# An antibody Fv against a PilZ domain

A methionine in a loop, with hydrophobic strand residues and several acidic side chains nearby, marks the site considered here. The target is a PilZ domain-containing protein from Pseudomonadota, possibly one domain of a longer chain. All structures and effects on binding below come from computer prediction, not laboratory measurement.

Target sequence: MVEKRAHQRVHPATGSEVSNVMTEKNIGRVVDISQNGFLLSSRESVKPGMILQLSLRLKELAPKTIELGAECIWSDHQDSGLTFAGFQIIDIGKIDEQLLTTVVQQLAVD

Starting Fv: VH: EVQLVESGGGLVQPGGSLRLSCAASGFDRSNSYSHWVRQAPGKGLEWVAATDLFTGDTTYADSVKGRFTISADTSKNTAYLQMNSLRAEDTAVYYCARSDVRYRFSLAYWGQGTLVTVSS VL: DIQMTQSPSSLSASVGDRVTITCRASQSSRFGLAWYQQKPGKAPKLLIYSGDSLASGVPSRFSGSRSGTDFTLTISSLQPEDFATYYCQQFRRQKTFGQGTKVEIK

Predicted structure:
């Protein structure tokens, strides 16, 4: 029997932005996203254990943004200077959760 | 229990410099941003600066940009505010505060403040 | 920059009264608004975050609401320990506070 309880990961259009809400600094782009997390590509130093308040700007939702709190669970620094970082969503408001659900459903296959 | 203790306040002449410290204890990982807020005698609250404790990124109120520098030493659980080119209008009680991602868009924890007096 | 216009600047009330304090933001912001209580000689204390969410340990007589750029703090039945100055704060860029509302004993 195949277990299907994991949240489906979808790939937003290129050109997404992830910003630190407190500093308004753009820290990278969303590579993929699900109901409970996302993958960041960044040129910033992003390390496991970082907990950030983030604003996600996805082209599918423009001009709206998704505001959330997330923790970096793992990161992988490439020789090119690019860092990939996996984030778990640890806090999200009701409106932002609805926006996230909308974009995940909209981009999902099937 | 989270505690924040400010120090380094005092009397300084206009044009002078002062460095404030904020020692934190009881910090957990949900406390990712340190702030300074000031309150002039008999006046309201004014946000001054913030730093992301994980990235070191900073932001400043327009009134202090270029004169003040916020920083942190996470190994000592201490945030700092370096204040240069001080003016009489910088006279205030300076509070250290921390935001918490679980209390979105708020200053969840506060110290008791340290007084800075800029007077000739 | 988002300016916060807080009203009234002061009010007098009796124990048991319903008290309403208003902040108006000069521009719309998704970041919500925080409310703080400050007693003389003490640091501010967080009451409400994100416009309407009650911080841990804050009595349920405190509530926050939002209509567009108008934010309201309500104390449903004022208690002796509620006589204080109240501030709102917005978190876009300059993280600006309102000027404060002093709630005094009538």
């Amino acid at each position: 029997m195949v277990e299907k309880r994991a949240h489906q990961r979808v790939h937003p259009a290129t050109g997404s932005e992830v910003s630190n809400v407190m500093t308004e600094k753009n820290i990278g782009r969303v590579v993929d996203i699900s109901q409970n997390g996302f993958l960041l590509s960044s040129r910033e130093s992003v390390k496991p254990g970082m907990i950030l308040q983030l604003s996600l700007r996805l082209k599918e939702l423009a001009p709206k943004t998704i505001e959330l709190g997330a923790e970096c669970i793992w990161s992988d620094h490439q020789d090119s200077g690019l860092t990939f970082a996996g984030f778990q969503i640890i806090d999200i408001g009701k409106i932002d959760e609805q926006l996230l659900t909308t974009v995940v459903q909209q981009l999902a296959v099937d | 229990e989270v505690q924040l203790v400010e120090s380094g306040g005092g009397l300084v002449q206009p044009g002078g410099s002062l460095r404030l410290s904020c020692a934190a204890s009881g910090f957990d990982r949900s406390n990712s941003y340190s702030h300074w807020v000031r309150q002039a005698p008999g006046k309201g609250l004014e946000w001054v600066a913030a730093t992301d404790l994980f990235t070191g990124d900073t932001t400043y109120a327009d009134s202090v940009k270029g004169r003040f520098t916020i920083s942190a030493d996470t190994s000592k659980n201490t945030a700092y505010l370096q204040m240069n080119s001080l003016r009489a209008e910088d006279t205030a009680v300076y509070y250290c505060a921390r935001s918490d991602v679980r209390y979105r868009f708020s200053l969840a924890y506060w110290g008791q403040g340290t007084l800075v007096t800029v007077s000739s | 920059d988002i300016q916060m216009t807080q009203s009234p600047s002061s009010l007098s009330a009796s124990v048991g009264d319903r008290v309403t304090i208003t902040c108006r933001a000069s521009q719309s912001s998704r970041f919500g608004l925080a409310w703080y209580q400050q007693k003389p000689g003490k640091a501010p204390k967080l009451l409400i975050y994100s416009g309407d969410s009650l911080a841990s340990g804050v009595p349920s007589r405190f509530s926050g609401s939002r209509s567009g750029t108008d934010f309201t703090l309500t104390i449903s039945s004022l208690q002796p320990e509620d006589f204080a100055t109240y501030y709102c704060q917005q978190f876009r860029r300059q993280k600006t506070f309102g000027q404060g509302t002093k709630v005094e004993i009538k």

H: and L: mark the binder's heavy and light chains, and unprefixed residues belong to the target. Numbering is sequential along each chain. Each trial modifies the reference, the best design so far. The first reference is the starting Fv, which has no reliably predicted position on the target.

## H:R29F

The swap H:R29F is made in CDR-H1, and the predicted outcome is a decline in binding. An aromatic ring replaces a positive charge, but neither version docks convincingly, so contacts cannot explain the result. The swap is dropped.

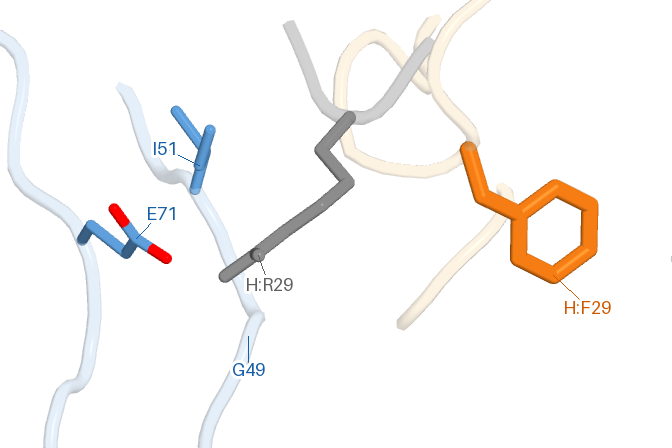
H:R29F with target G49, I51 and E71; close-ups show old side chains in gray, new ones in orange and target residues in blue. Only one of the repeated predictions is pictured each time, with dashes for its possible hydrogen bonds; the text follows the consensus of the predictions, so the two can differ.

## H:S99L, H:R102Y and L:R93S

The predicted interface with H:S99L, H:R102Y and L:R93S is worse than that of the reference. The CDR3 loops lose two arginines and gain hydrophobic bulk, yet the placement remains too uncertain to interpret. None is kept.

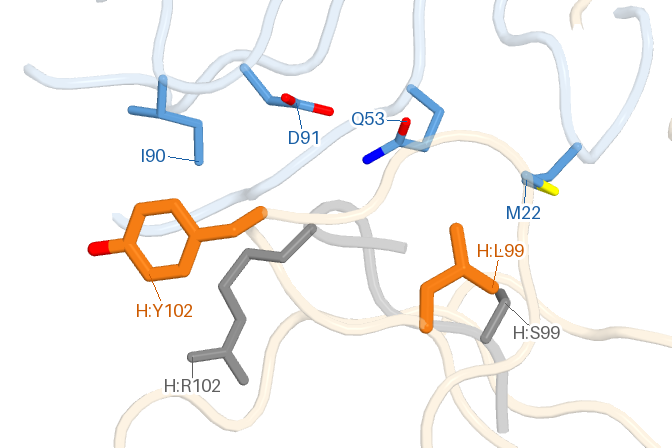
H:S99L and H:R102Y with target M22, Q53, I90 and D91.

## H:D57E

With H:D57E in place, the binder is predicted to underperform the reference. This CDR-H2 swap keeps the charge and adds one methylene. There are still no dependable contacts to compare, and the aspartate stays.

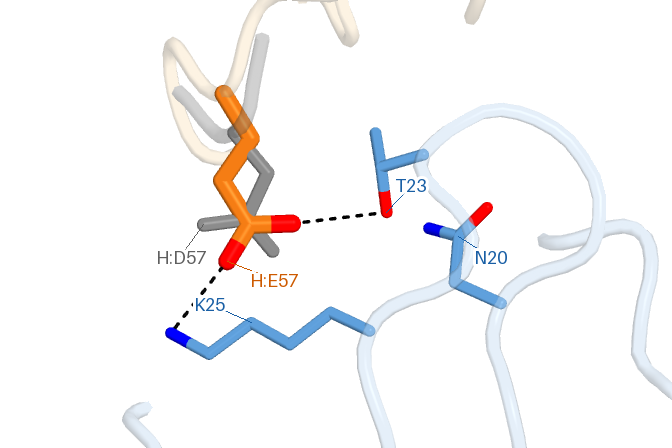
H:D57E with target N20, T23 and K25.

## H:F54L

Against the reference, H:F54L is predicted to make a poorer binder. Trading a ring for an aliphatic side chain in CDR-H2 leaves the docking unresolved and the cause unknown. The starting Fv remains the reference.

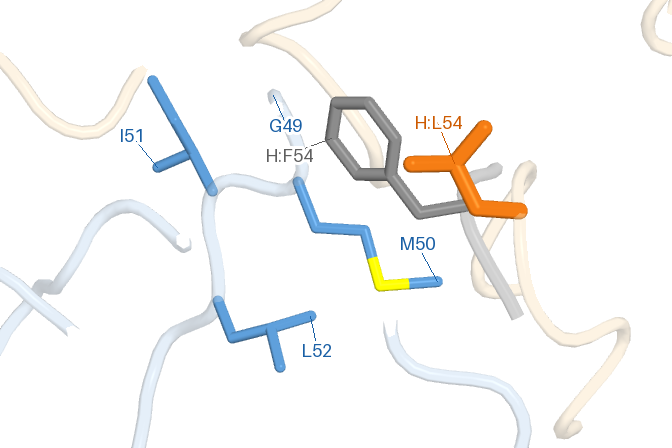
H:F54L with target G49, M50, I51 and L52.

## H:S30Y, L:R30S and L:R92S

Swap in H:S30Y, L:R30S and L:R92S, and the binder is expected to end up stronger. A defined binding mode now appears. In CDR-H1, H:Y30 lies against the strand residues I51 and I90, a suitably hydrophobic surface for a ring. L:S30 in CDR-L1 hydrogen-bonds to T65, while L:S92 in CDR-L3 only grazes E24.

The tyrosine may provide an anchor, or removing two long arginines may let the light chain approach. The trial cannot separate these effects, and all three swaps enter the reference.

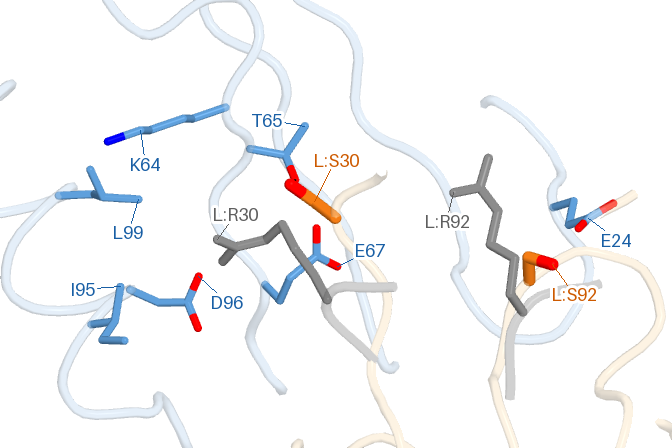
L:R30S and L:R92S with target residues including E24, T65, E67 and D96.

## L:R93G

When it comes to L:R93G, predicted binding gets better. The CDR-L3 arginine rests against E24 and hydrogen-bonds to it through the backbone, without forming a salt bridge. Glycine keeps that backbone bond, which suggests that the long side chain contributes little in this arrangement. The swap is carried forward.

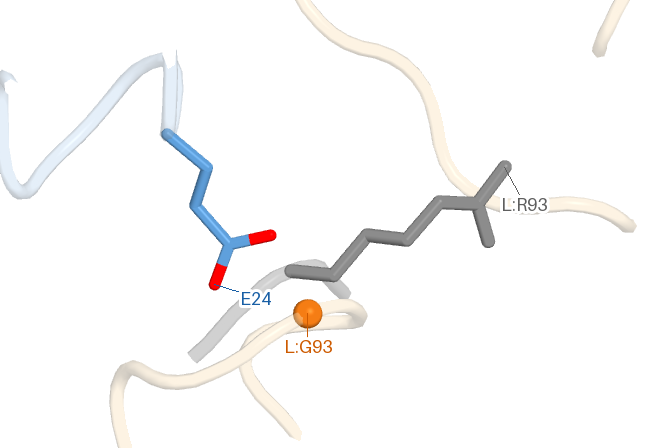
L:R93G with target E24.

## H:T55V and H:S106P

The binder receives H:T55V and H:S106P, and the predicted outcome is a steep decline. In the reference, H:T55 in CDR-H2 leans on M50, and H:S106 in CDR-H3 just reaches M22. The variant can no longer be placed reliably. Valine removes a hydroxyl and proline restricts the backbone, so either could disturb its loop. Both are discarded.

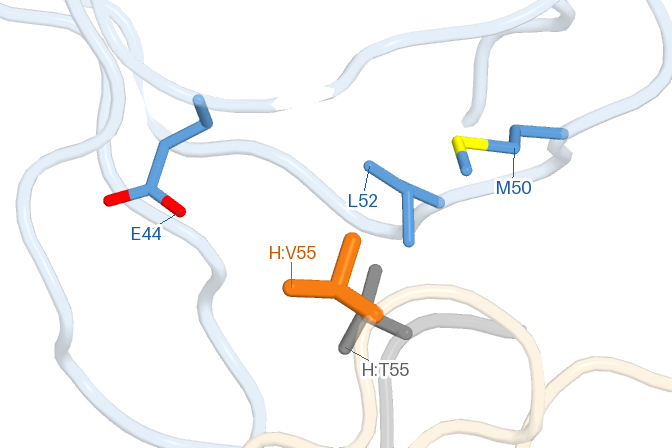
H:T55V with target E44, M50 and L52.

## H:Y33F, H:D52N, L:G93R and L:K95Y

The modelled interface with H:Y33F, H:D52N, L:G93R and L:K95Y is far better than that of the reference. The binder shifts on the target. H:F33 keeps the tyrosine's packing against M22 and Q53, but loses its contact with N20 and its hydrogen bond to the Q53 backbone. H:N52 exchanges the aspartate's bond to N20 for one to the I51 backbone and also touches M22. Unlike aspartate, an amide can donate a hydrogen bond, which may suit a strand edge.

The restored L:R93 now forms a salt bridge with E24, so its value seems to depend on the binder's position. L:Y95 hydrogen-bonds to Q53, whereas the lysine lay against M22 and bonded to its backbone.

Elsewhere, H:F54 reaches G49, H:T59 meets M22, and H:D57 trades a salt bridge with K25 for a hydrogen bond to N20. H:R29 and H:S32 lose their contacts with I51. The four swaps share the credit and together make the new reference.

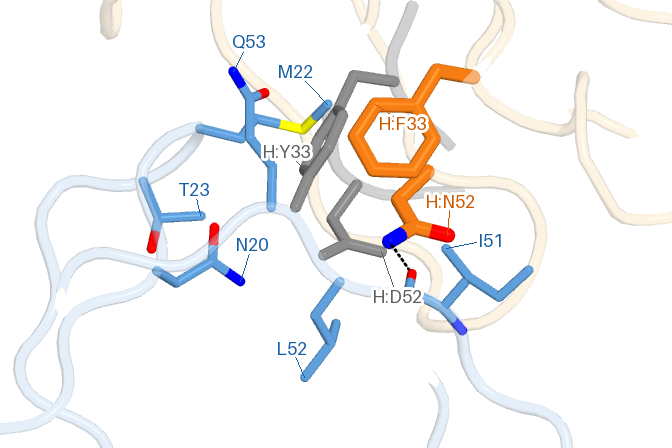
H:Y33F and H:D52N with target N20, M22, T23, I51, L52 and Q53.

## H:F54V, H:D57N and L:Y95Q

With H:F54V, H:D57N and L:Y95Q in place, the binder is predicted to fall far short of the reference. Beforehand, H:F54 covers G49, M50 and I51, H:D57 bonds to N20 and touches T23, and L:Y95 bonds to Q53. Afterwards, no trustworthy docking remains. Shortening two side chains and neutralizing a third may weaken too many contacts at once. The reference stands.

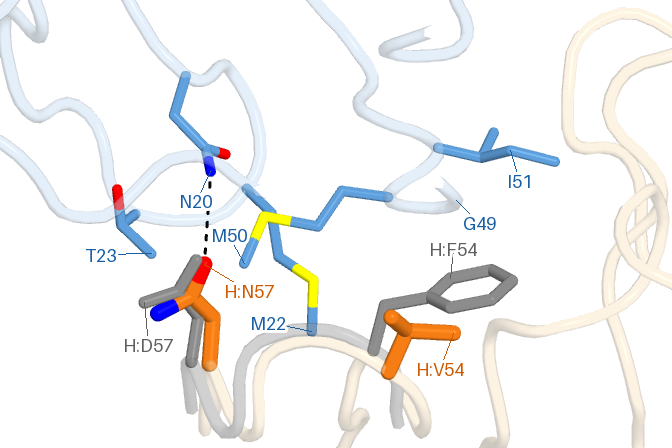
H:F54V and H:D57N with target N20, M22, T23, G49, M50 and I51.

## H:F105L

Against the reference, H:F105L is predicted to make a much poorer binder. The CDR-H3 phenylalanine spans Q53 and G69. Leucine reaches only Q53, and H:F33 loses its own contact with that residue. Glycine leaves a strand's backbone exposed, and a flat ring probably covers it better than a branched chain does. This single swap makes a clear case for keeping the phenylalanine.

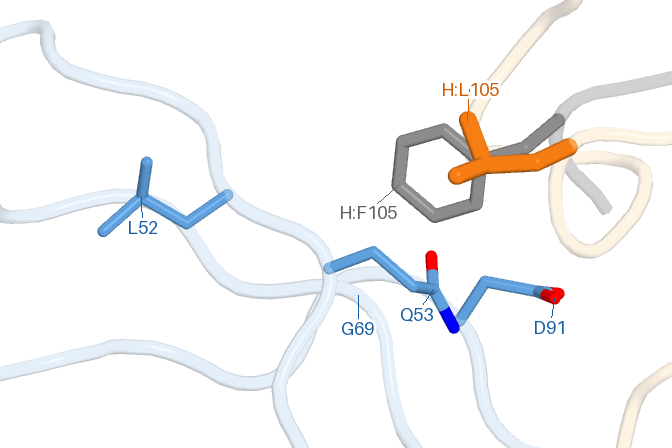
H:F105L with target L52, Q53, G69 and D91.

## H:V101I, L:S30E and L:S92T

Swap in H:V101I, L:S30E and L:S92T, and the binder is expected to end up weaker. In CDR-H3, H:I101 keeps the valine's contacts with I90 and D91 and adds G69. L:T92 loses the serine's faint contact with V21.

L:S30, which by now hydrogen-bonds to E67 and D96, becomes a glutamate that bonds to T65 but presses against the like-charged E67. Repulsion is a plausible cause of the decline, though it is not isolated. All three swaps are dropped.

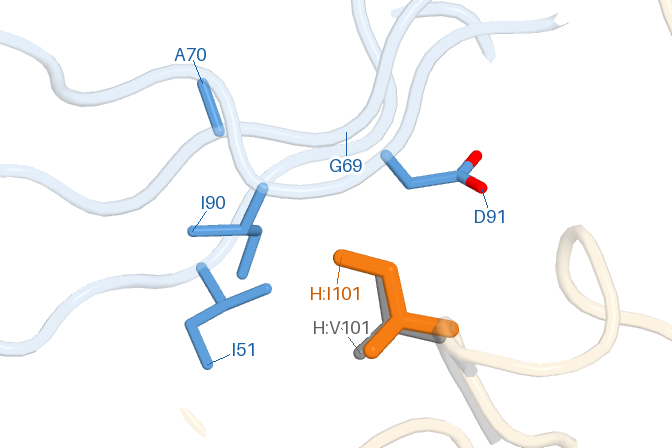
H:V101I with target I51, G69, A70, I90 and D91.

## H:T59L, H:V101A and L:Y95F

For H:T59L, H:V101A and L:Y95F, predicted binding gets much worse. H:L59 barely reaches M22, where threonine sat snugly. H:A101 only brushes I51 and I90, in place of the valine's packing against I90 and D91. Without a hydroxyl, L:F95 cannot hydrogen-bond to Q53. H:F33 also loses Q53, and H:N52 loses M22. The interface appears to loosen broadly, and the reference is unchanged.

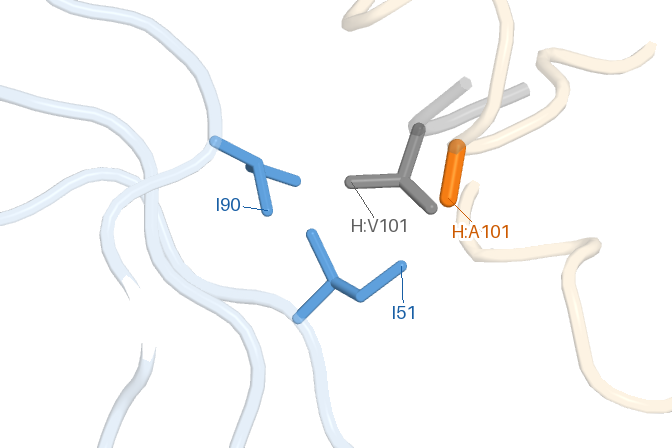
H:V101A with target I51 and I90, the old binder laid onto the new pose.

## H:R104K, L:F31I and L:Y95R

The swaps H:R104K, L:F31I and L:Y95R are made, and the predicted outcome is a large decline. H:R104 in CDR-H3 lies along D91 and I92 and forms a salt bridge with D91, while lysine hardly meets either. L:F31 in CDR-L1 covers Q53, E67 and L68, but isoleucine only skims E67.

L:R95 preserves the hydrogen bond to Q53. H:V101 gains I51, and H:F33 loses Q53. Lost packing may explain much of the result, but no single swap can be blamed, and none is kept.

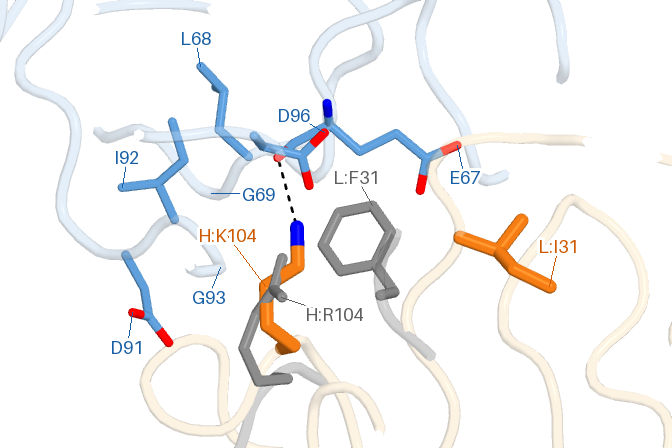
H:R104K and L:F31I with target residues including E67, L68, D91 and I92.

## L:S29G and L:F31Y

The predicted interface with L:S29G and L:F31Y is worse than that of the reference. L:S29 hydrogen-bonds to E67 and L:F31 covers Q53, E67 and L68, but neither replacement keeps a stable target contact. Glycine may make CDR-L1 too flexible, or the tyrosine hydroxyl may not fit. Both swaps are left out.

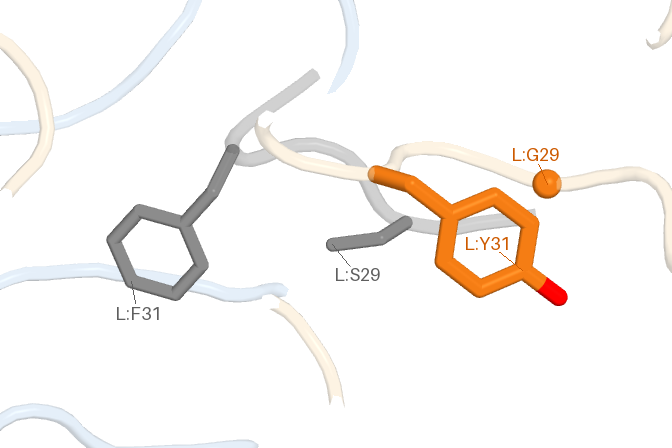
L:F31Y and L:S29G, with the old binder laid onto the new pose and no target residue close enough to draw.

## H:F54I and H:R104S

With H:F54I and H:R104S in place, the binder is predicted to outperform the reference. H:I54 gives up G49 but holds M50 and I51. H:S104 replaces the arginine's salt bridge and packing with hydrogen bonds to D91 from both its backbone and its side chain. H:R29 regains I51, and H:V101 adds I51 and G69.

Smaller side chains may let the heavy chain settle closer. Size alone is not the explanation, since the leucine and valine variants at H:54 both fare worse, in different backgrounds. The pair is kept, with neither swap's share known.

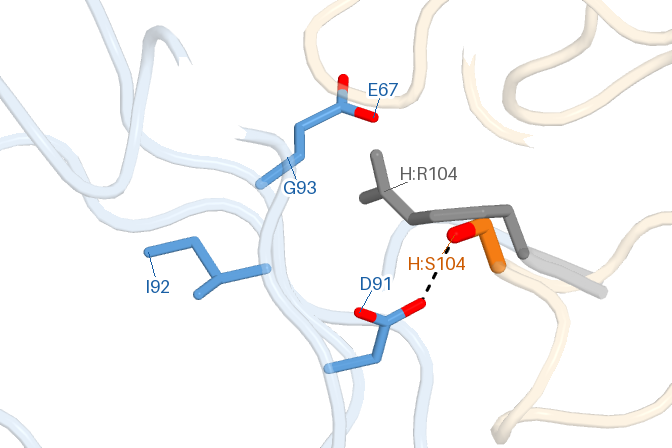
H:R104S with target E67, D91, I92 and G93.

## The resulting design

The best design overall carries H:S30Y, H:Y33F, H:D52N, H:F54I, H:R104S, L:R30S, L:R92S and L:K95Y. Its interface is confidently modelled, and it is predicted to bind far better than the starting Fv.

Final Fv: VH: EVQLVESGGGLVQPGGSLRLSCAASGFDRYNSFSHWVRQAPGKGLEWVAATNLITGDTTYADSVKGRFTISADTSKNTAYLQMNSLRAEDTAVYYCARSDVRYSFSLAYWGQGTLVTVSS VL: DIQMTQSPSSLSASVGDRVTITCRASQSSSFGLAWYQQKPGKAPKLLIYSGDSLASGVPSRFSGSRSGTDFTLTISSLQPEDFATYYCQQFSRQYTFGQGTKVEIK

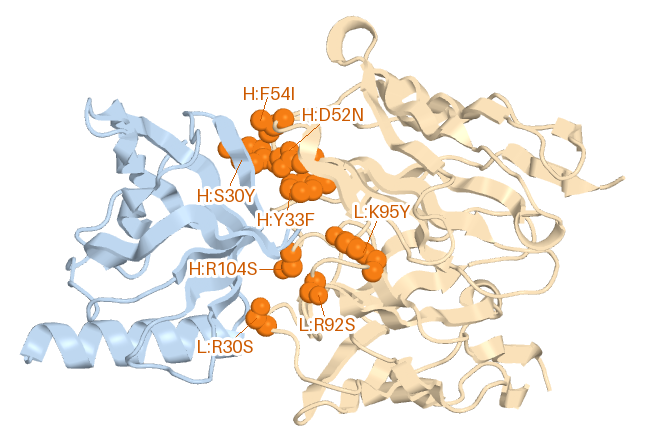
The whole final complex, with the target in pale blue, the binder in pale orange and side chains that differ from the start as orange spheres.

## What this target wants

The predictions favor hydrophobic cover for M50, I51 and I90, supplied by H:Y30, H:I54 and H:V101 with help from H:T55. They also favor phenylalanines at H:33 against M22, at L:31 beside L68 and I92, and at H:105 over Q53 and G69. The last has the most direct support.

Compact polar side chains suit the surrounding hydrogen bonds: H:N52 to the I51 backbone, H:D57 to N20, H:S104 to D91, and L:S30 to E67 and D96. Salt bridges join H:R29 to E71, L:R93 to E24 and L:D52 to K94, although the bridge to D91 appears replaceable. Tyrosine is the favored residue at L:95, even though it has no clear contact in the final model.

The predictions argue against leucine at H:105. Less certainly, because these swaps come in groups, they disfavor an acid facing E67, alanine at H:101, replacing L:F31, and glycine at L:29 or proline at H:106.